The target was the prophage antirepressor of Rickettsia hoogstraalii, or possibly a single domain of it.

Target sequence: MEQNKLVVFGSKKIRRIWHAEEWYFSVVDIVEALTDSPTPRQYWGKVKQREFIDLQLSPIWIQLKLEAADGKKYATDCANTESLFRIIQSIPSPKAEPFKRWLAKVAEPRGTPLKY

Starting binder: SEEDKEAYKIFFAILYALFPDNKEVQEAAEDFIYALENDKDLSEEEKEEMATEVVKLAIKAAEEQ

A model of the two together, with the target as the first chain:
Amino acid sequence: MEQNKLVVFGSKKIRRIWHAEEWYFSVVDIVEALTDSPTPRQYWGKVKQREFIDLQLSPIWIQLKLEAADGKKYATDCANTESLFRIIQSIPSPKAEPFKRWLAKVAEPRGTPLKY
Amino acid sequence: SEEDKEAYKIFFAILYALFPDNKEVQEAAEDFIYALENDKDLSEEEKEEMATEVVKLAIKAAEEQ
Repeated sequence: MEQNKLVVFGSKKIRRIWHAEEWYFSVVDIVEALTDSPTPRQYWGKVKQREFIDLQLSPIWIQLKLEAADGKKYATDCANTESLFRIIQSIPSPKAEPFKRWLAKVAEPRGTPLKY
Repeated sequence: SEEDKEAYKIFFAILYALFPDNKEVQEAAEDFIYALENDKDLSEEEKEEMATEVVKLAIKAAEEQ
């Protein structure tokens, strides 16, 4: 089967780095894909301030150096897949609504099983 | 709608990218995107069921990391 054929969708690229034995992904790249914001870094900054201020002592993102389009490496907010699901739930964008709907269905309490 | 279809494609392309080492998640996401791209007559319920299954696989994979 073809490798990495869906890593880029609609010319969107999501940078990743292997860190601490798992994959971490650029948060701003996810935000750009889900919002079509012309300023995704600023958008993410507002989401961070609004939704995740209480998590600063237990952050769900870390800064890792990722290569930018100019070929230089910059400290970039990165999150593992689980943390990204939490971040996506906080994005107020029509494109993020399917993510929020599906994630809520799968994470429902035991009394409403998804597959039992 | 056309916007909903695009949102589904973006969502599952992201899931595909987030699990580079999980073939089960990648194949499920790819199958859903393929169905959407070929303009299949999928009902909203059918799309919801397919999406739910892919998300279940992705969450399980994320918990196993």

Every complex described here is a computer model, and every binding outcome is a prediction drawn from those models rather than a measurement.

## Round 1: F19W and A51S

With the replacements F19W and A51S, the binder ranked worse than the starting design, which remained the baseline. Binder F19, in the loop after helix 1, had rested against target T81 and F85, while A51 in helix 3 lay against target W102. A bulkier ring or a more polar side chain could have disturbed those contacts, but the variant could not be placed reliably enough to tell.

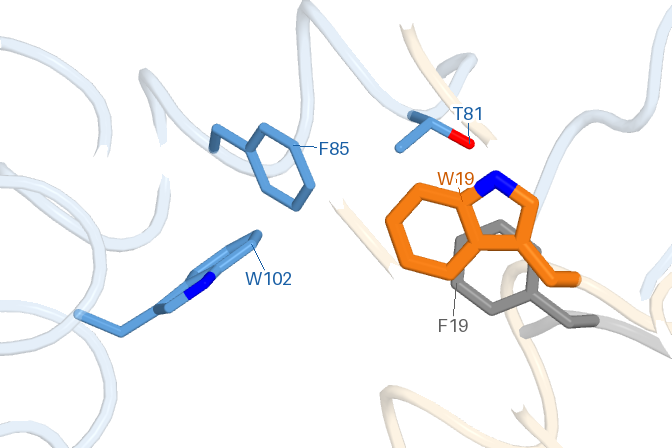
F19W near target T81, F85 and W102, with the old side chain in gray, the new one in orange and target residues in blue. Dashes in these pictures mark polar contacts in a single prediction; only those that persist from model to model count as bonds in the text.

## Round 2: F19S and I33V

F19S together with I33V left predicted affinity essentially unchanged, and the baseline stayed. The small serine gave up the contacts with target T81 and F85. In binder helix 2, V33 reached target F9, which I33 had not consistently done. Either the ring at position 19 was dispensable here, or the new contact made up for its loss.

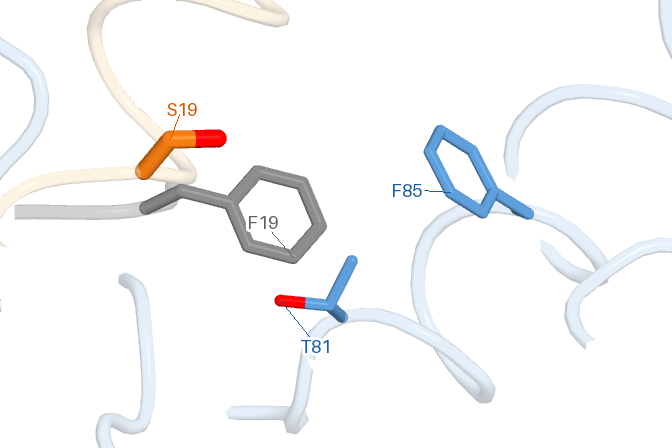
F19S beside target T81 and F85.

## Round 3: A13F and V55M

A design carrying A13F and V55M outperformed the baseline in silico by a wide margin and took its place. In binder helix 1, A13 had touched only target F9. The phenylalanine spread across target strand residues V7, V8, F9, K12, K13 and I14, a surface suited to a large ring, since even lysines offer nonpolar stems.

In binder helix 3, V55 had met target W102 and V106, whereas the longer, flexible methionine settled against F99 and W102. Both replacements plausibly buried more hydrophobic surface, though their shares of the gain could not be separated.

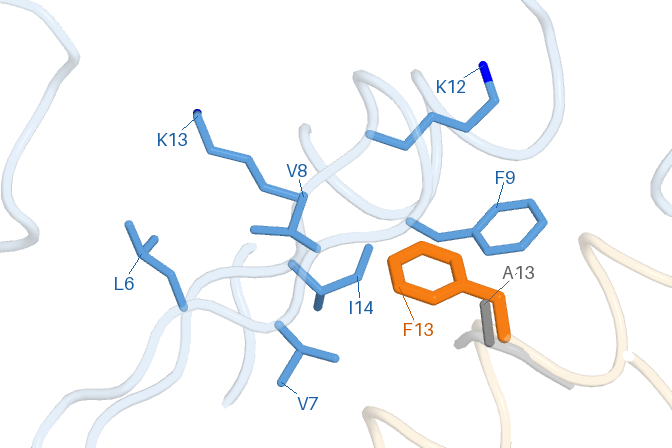
A13F among target L6, V7, V8, F9, K12, K13 and I14.

## Round 4: D21E and K56R

The modelled interaction held steady under D21E and K56R, and neither was kept. Binder loop residue D21 had formed a hydrogen bond with target W23, which the longer glutamate only grazed. In helix 3, K56 had no consistent partner, and arginine merely brushed target W102. Both replacements preserved charge, and the hydrogen bond seemed to count for little.

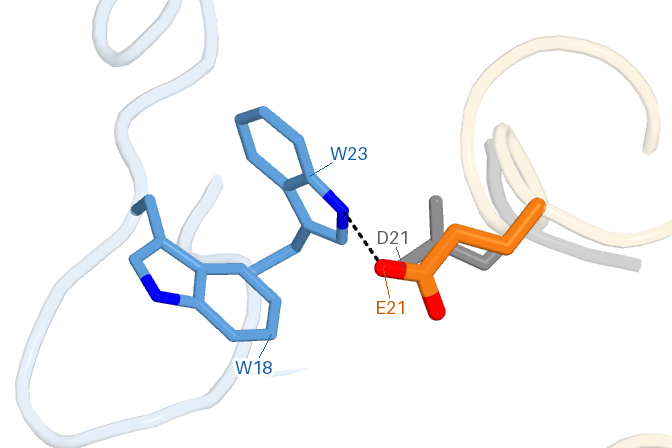
D21E near target W18 and W23.

## Round 5: F19V and T52Y

Predicted affinity decreased sharply with F19V and T52Y, so the pair was discarded. Binder F19 had touched target T81, and T52 in helix 3 had both leaned on target W102 and hydrogen-bonded to it. No trustworthy arrangement emerged for the variant. Because position 19 had earlier accepted serine, crowding by the tyrosine was the likelier explanation, though an unconfirmed one.

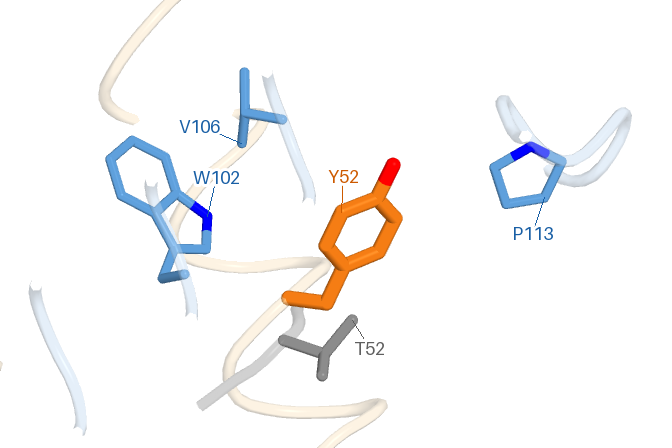
T52Y with target W102, V106 and P113.

## Round 6: P20K and E63Q

Introducing P20K and E63Q weakened the modelled interaction, leaving the baseline in place. The binder's loop proline had nestled against target R16, W23 and F25. Lysine kept only R16 and brought its own positive charge close to that arginine, a probable source of repulsion. Position 63 in helix 3 had no lasting target contact in either form.

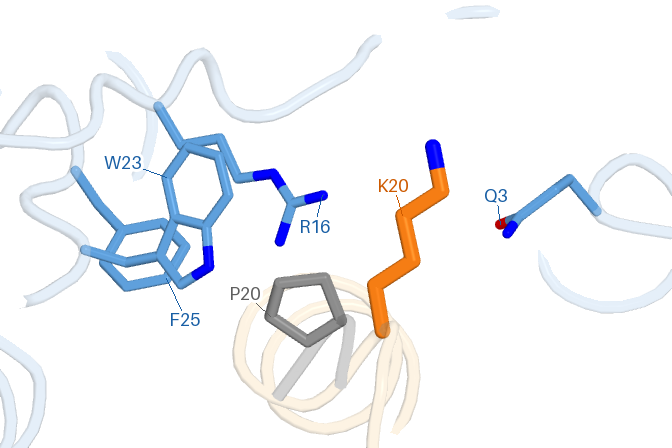
P20K near target Q3, R16, W23 and F25.

## Round 7: P20V and A51E

The combination of P20V and A51E ranked worse and was dropped. Binder V20 still met target R16 and W23 but no longer F25, and the loop lost proline's rigidity. At binder position 51, alanine's faint contact with target W102 vanished with glutamate. Either change could have been responsible.

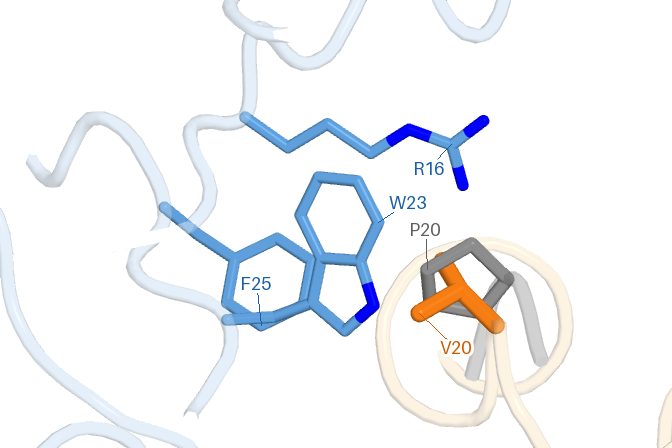
P20V against target R16, W23 and F25.

## Round 8: L18F and T52L

With L18F and T52L, the design underperformed badly in silico and was set aside. Binder L18, at the end of helix 1, had fitted against target F25, L84 and F85. A rigid ring may have been too much for that spot, while leucine at position 52 could not make threonine's hydrogen bond to target W102. The modelled placement was too uncertain to distinguish these explanations.

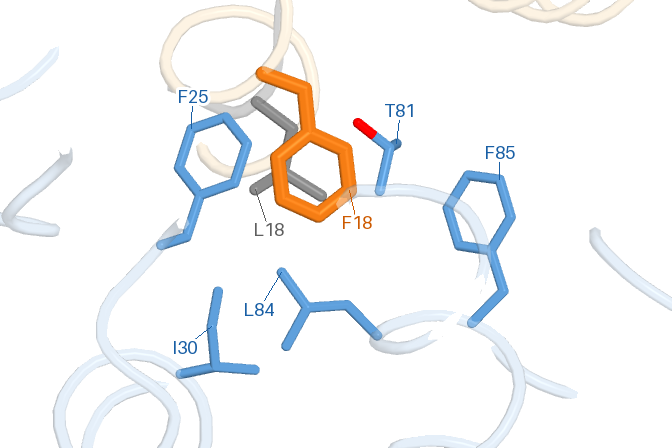
L18F among target F25, I30, T81, L84 and F85.

## Round 9: F13D and D21F

F13D paired with D21F made the modelled interaction much weaker, and both were rejected. Where binder F13 had covered the target's strands, aspartate scarcely reached V8 and F9. Binder F21 lay against target W23 in place of the earlier hydrogen bond, and the whole binder shifted. Putting a short, charged group on a largely nonpolar patch was probably the main cost.

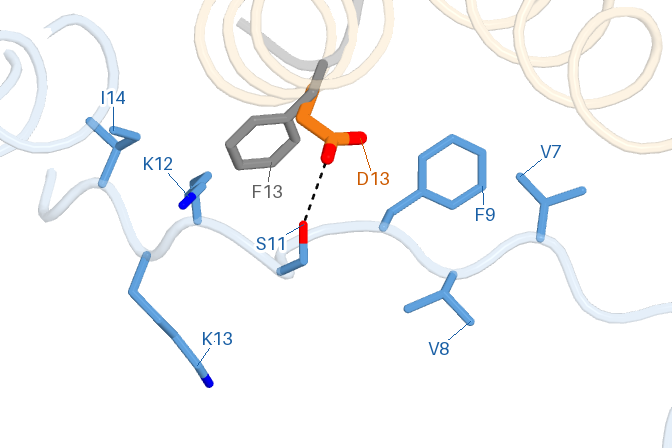
F13D with target V7, V8, F9, S11, K12, K13 and I14.

## Round 10: A7V and L18M

Predicted affinity decreased with A7V and L18M, so the baseline stood. In binder helix 1, V7 touched target P98 as alanine had, and M18 retained leucine's partners while adding target T81. However, binder F11 lost target P98, and binder I14 and L15 both lost target F99. The larger side chains may have eased the helix away from its seat.

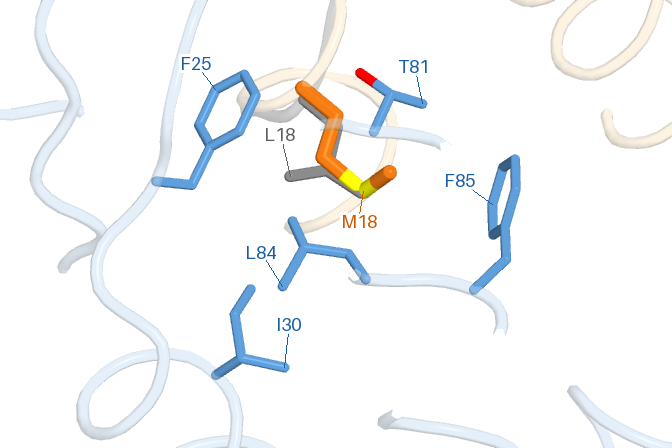
L18M among target F25, I30, T81, L84 and F85.

## Round 11: A7S and K60I

A7S and K60I produced a design that ranked level with the baseline and was not adopted. Binder S7 kept the contact with target P98, suggesting that a small side chain sufficed even when polar. Position 60 in helix 3 stayed clear of the target, so the isoleucine added nothing to the interface.

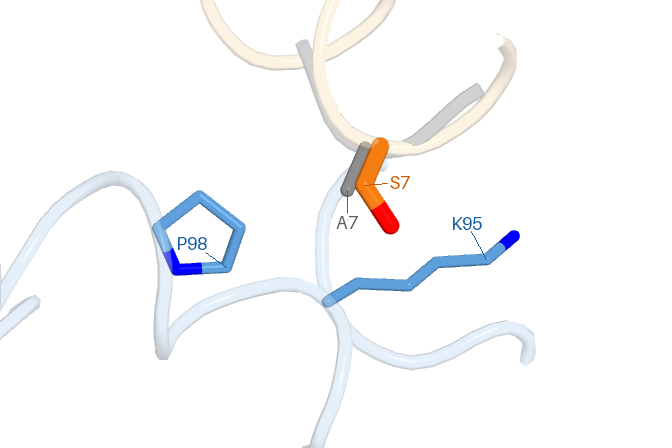
A7S beside target K95 and P98.

## Round 12: K9Q and L18Y

The binder ranked far worse with K9Q and L18Y, and neither went forward. In helix 1, K9 had lain along target F9, and L18 against target F25, L84 and F85. The variant had no dependable binding geometry. Its resemblance to the L18F result hinted that aromatic rings fitted poorly at position 18, although each came with another replacement.

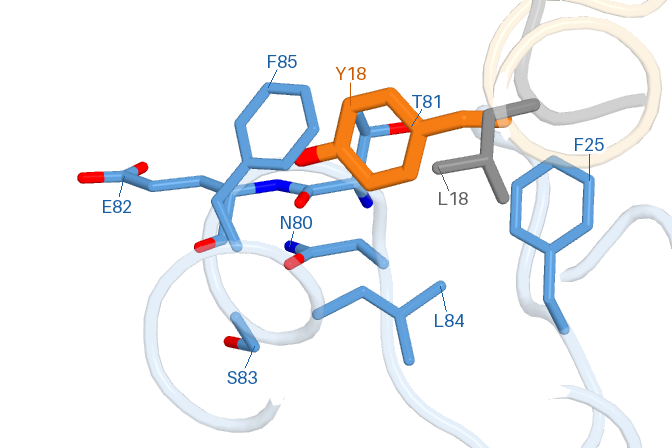
L18Y, with the variant overlaid on the earlier design's pose, near target F25, N80, T81, E82, S83, L84 and F85.

## Round 13: L15I and A17R

A variant with L15I and A17R, both in helix 1, underperformed in silico and was not retained. Binder L15 had bridged target F85 and F99, but isoleucine, which branches closer to the backbone, reached only F99. Binder R17 kept alanine's contacts with target V7 and I14 while bringing a charge to that nonpolar surface. Lost reach and unwelcome charge were both plausible causes.

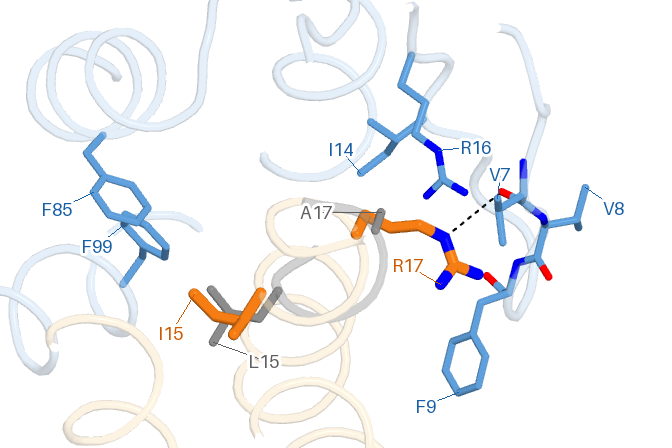
A17R and L15I near target V7, V8, F9, I14, R16, F85 and F99.

## Round 14: L15G and E37Q

L15G with E37Q caused a large decrease in predicted affinity, and the baseline was kept. Glycine removed the binder side chain that had spanned target F85 and F99, and it also tends to destabilize helices. Binder E37 in helix 2 had only skimmed target F9, making L15G the likelier cause, though the variant's position on the target was unresolved.

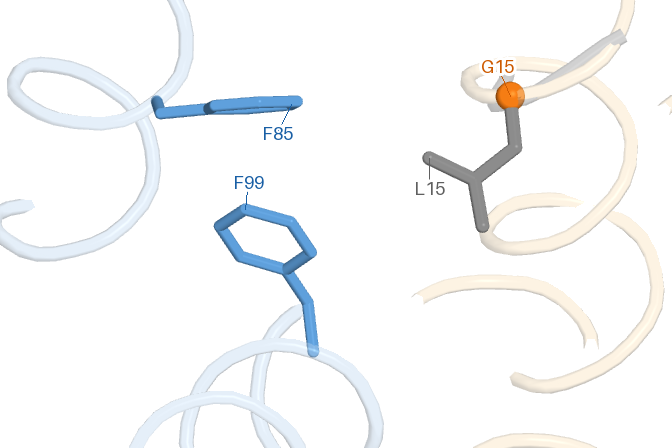
L15G beside target F85 and F99.

## Round 15: I33E and E37K

The modelled interaction became much stronger with I33E and E37K, and this design became the baseline. Binder I33 had touched target F9 and E37 had skimmed it, yet neither new helix 2 residue held any target contact.

Elsewhere, binder F13 gained target A33 and binder A51 met target W102. Binder D21 traded its hydrogen bond to target W23 for a salt bridge with R16, while binder P20 left target W23 and F25. Opposite charges a turn apart can stabilize a helix, so the benefit may have been indirect. The contacts alone did not explain its size.

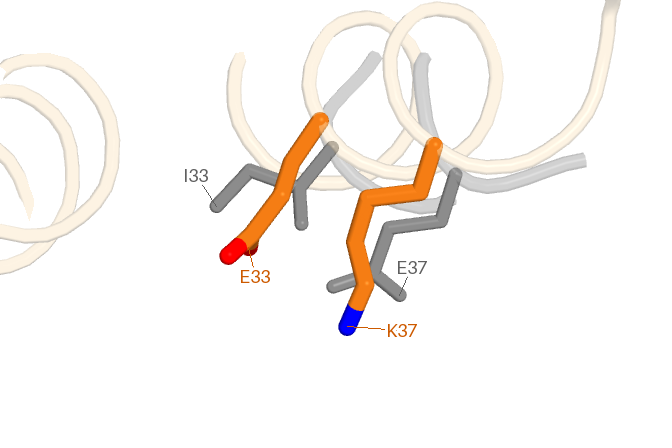
I33E and E37K, with the old binder overlaid on the new pose and no target residue near enough to be drawn.

## Round 16: P20Q and E48D

P20Q and E48D brought no real change in predicted affinity and were not carried forward. Binder P20 now touched the target only lightly, and glutamine rested against target R16. In helix 3, E48 had lain against target W102 and K105, forming a salt bridge with the latter. Aspartate kept that bridge, added another to target R101 and hydrogen-bonded to W102. Binder helix 1 meanwhile lost contacts with target P98 and F99, which may have offset those gains.

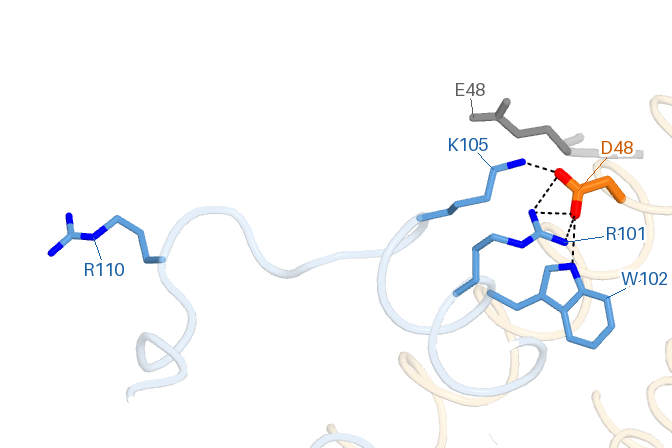
E48D near target R101, W102, K105 and R110.

## Round 17: F11L and D21E

With F11L and D21E, the binder ranked worse, and the baseline held. F11 in helix 1 had reached target P98, F99 and W102, but the smaller leucine missed P98. Binder E21 also failed to keep aspartate's salt bridge with target R16. Either loss might have mattered.

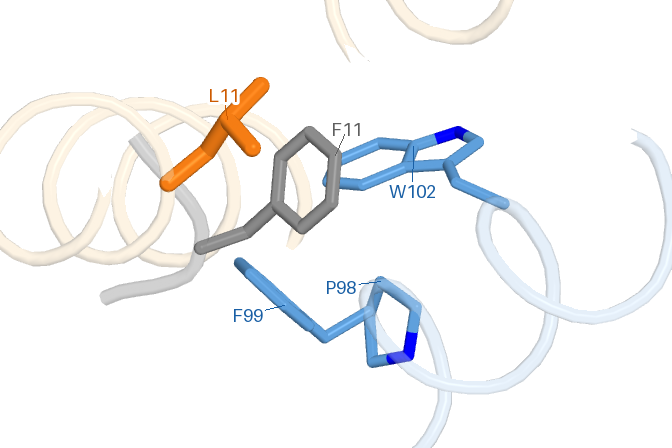
F11L against target P98, F99 and W102.

## Round 18: F11L and K56R

Combining F11L with K56R decreased predicted affinity, so both were discarded. Binder R56 touched target V106 just as lysine had. L11 again missed target P98, while binder Y8 lost P98 and binder L15 lost target F99, as in the previous round. Since D21E and K56R had been neutral together on an earlier baseline, the shared F11L was the most likely cause of both declines.

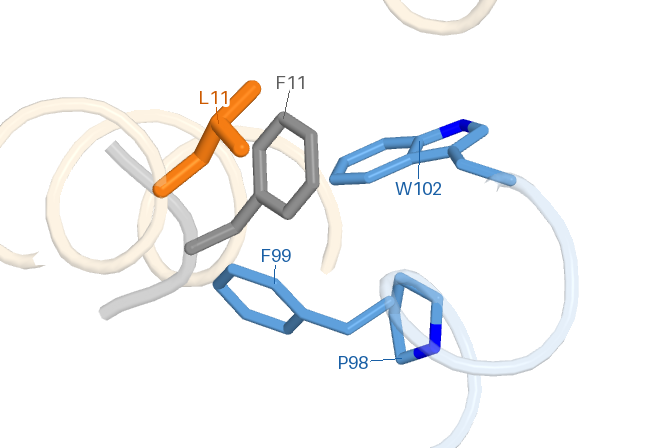
F11L with target P98, F99 and W102.

## The resulting binder

The best design overall came from round 15 and carried A13F, V55M, I33E and E37K. It ranked far better than the starting binder, and its interface was predicted with confidence.

Final binder: SEEDKEAYKIFFFILYALFPDNKEVQEAAEDFEYALKNDKDLSEEEKEEMATEVMKLAIKAAEEQ

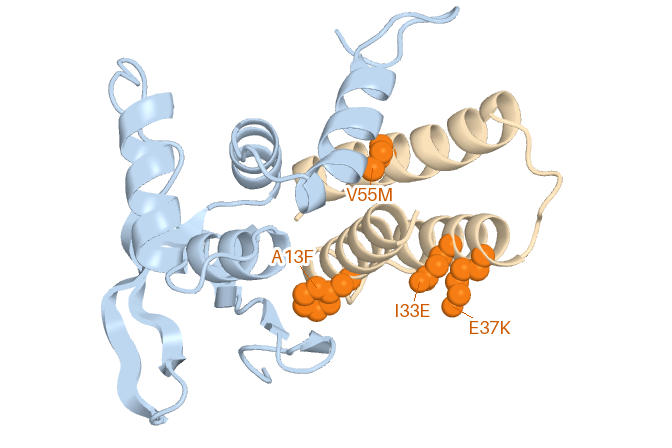
The whole final complex, with the target in pale blue, the binder in pale orange and side chains that differ from the start as orange spheres.

## What this target wants

The predictions favored a broad hydrophobic face built from binder helices 1 and 3. That meant a large aromatic at binder position 13 over the target's strands, phenylalanine at 11 against target P98, F99 and W102, and methionine at 55 against target F99, W102, L103 and V106. Leucine was the preferred residue among those tried at binder positions 15 and 18, with small side chains at 7, 17 and 51 and threonine at 52.

Around that core, the models favored acidic residues facing the target's positive charges, with binder D21 paired to target R16 and binder E48 to target K105. The E33 and K37 pair in binder helix 2 was favored without contacting the target.

The changes to avoid, according to the predictions, were charge at binder position 13, smaller side chains at 11 or 15, aromatic rings at 18, bulk at 52 and a positive charge at 20 beside target R16. Because replacements always came in pairs, these preferences for individual positions remain inferences.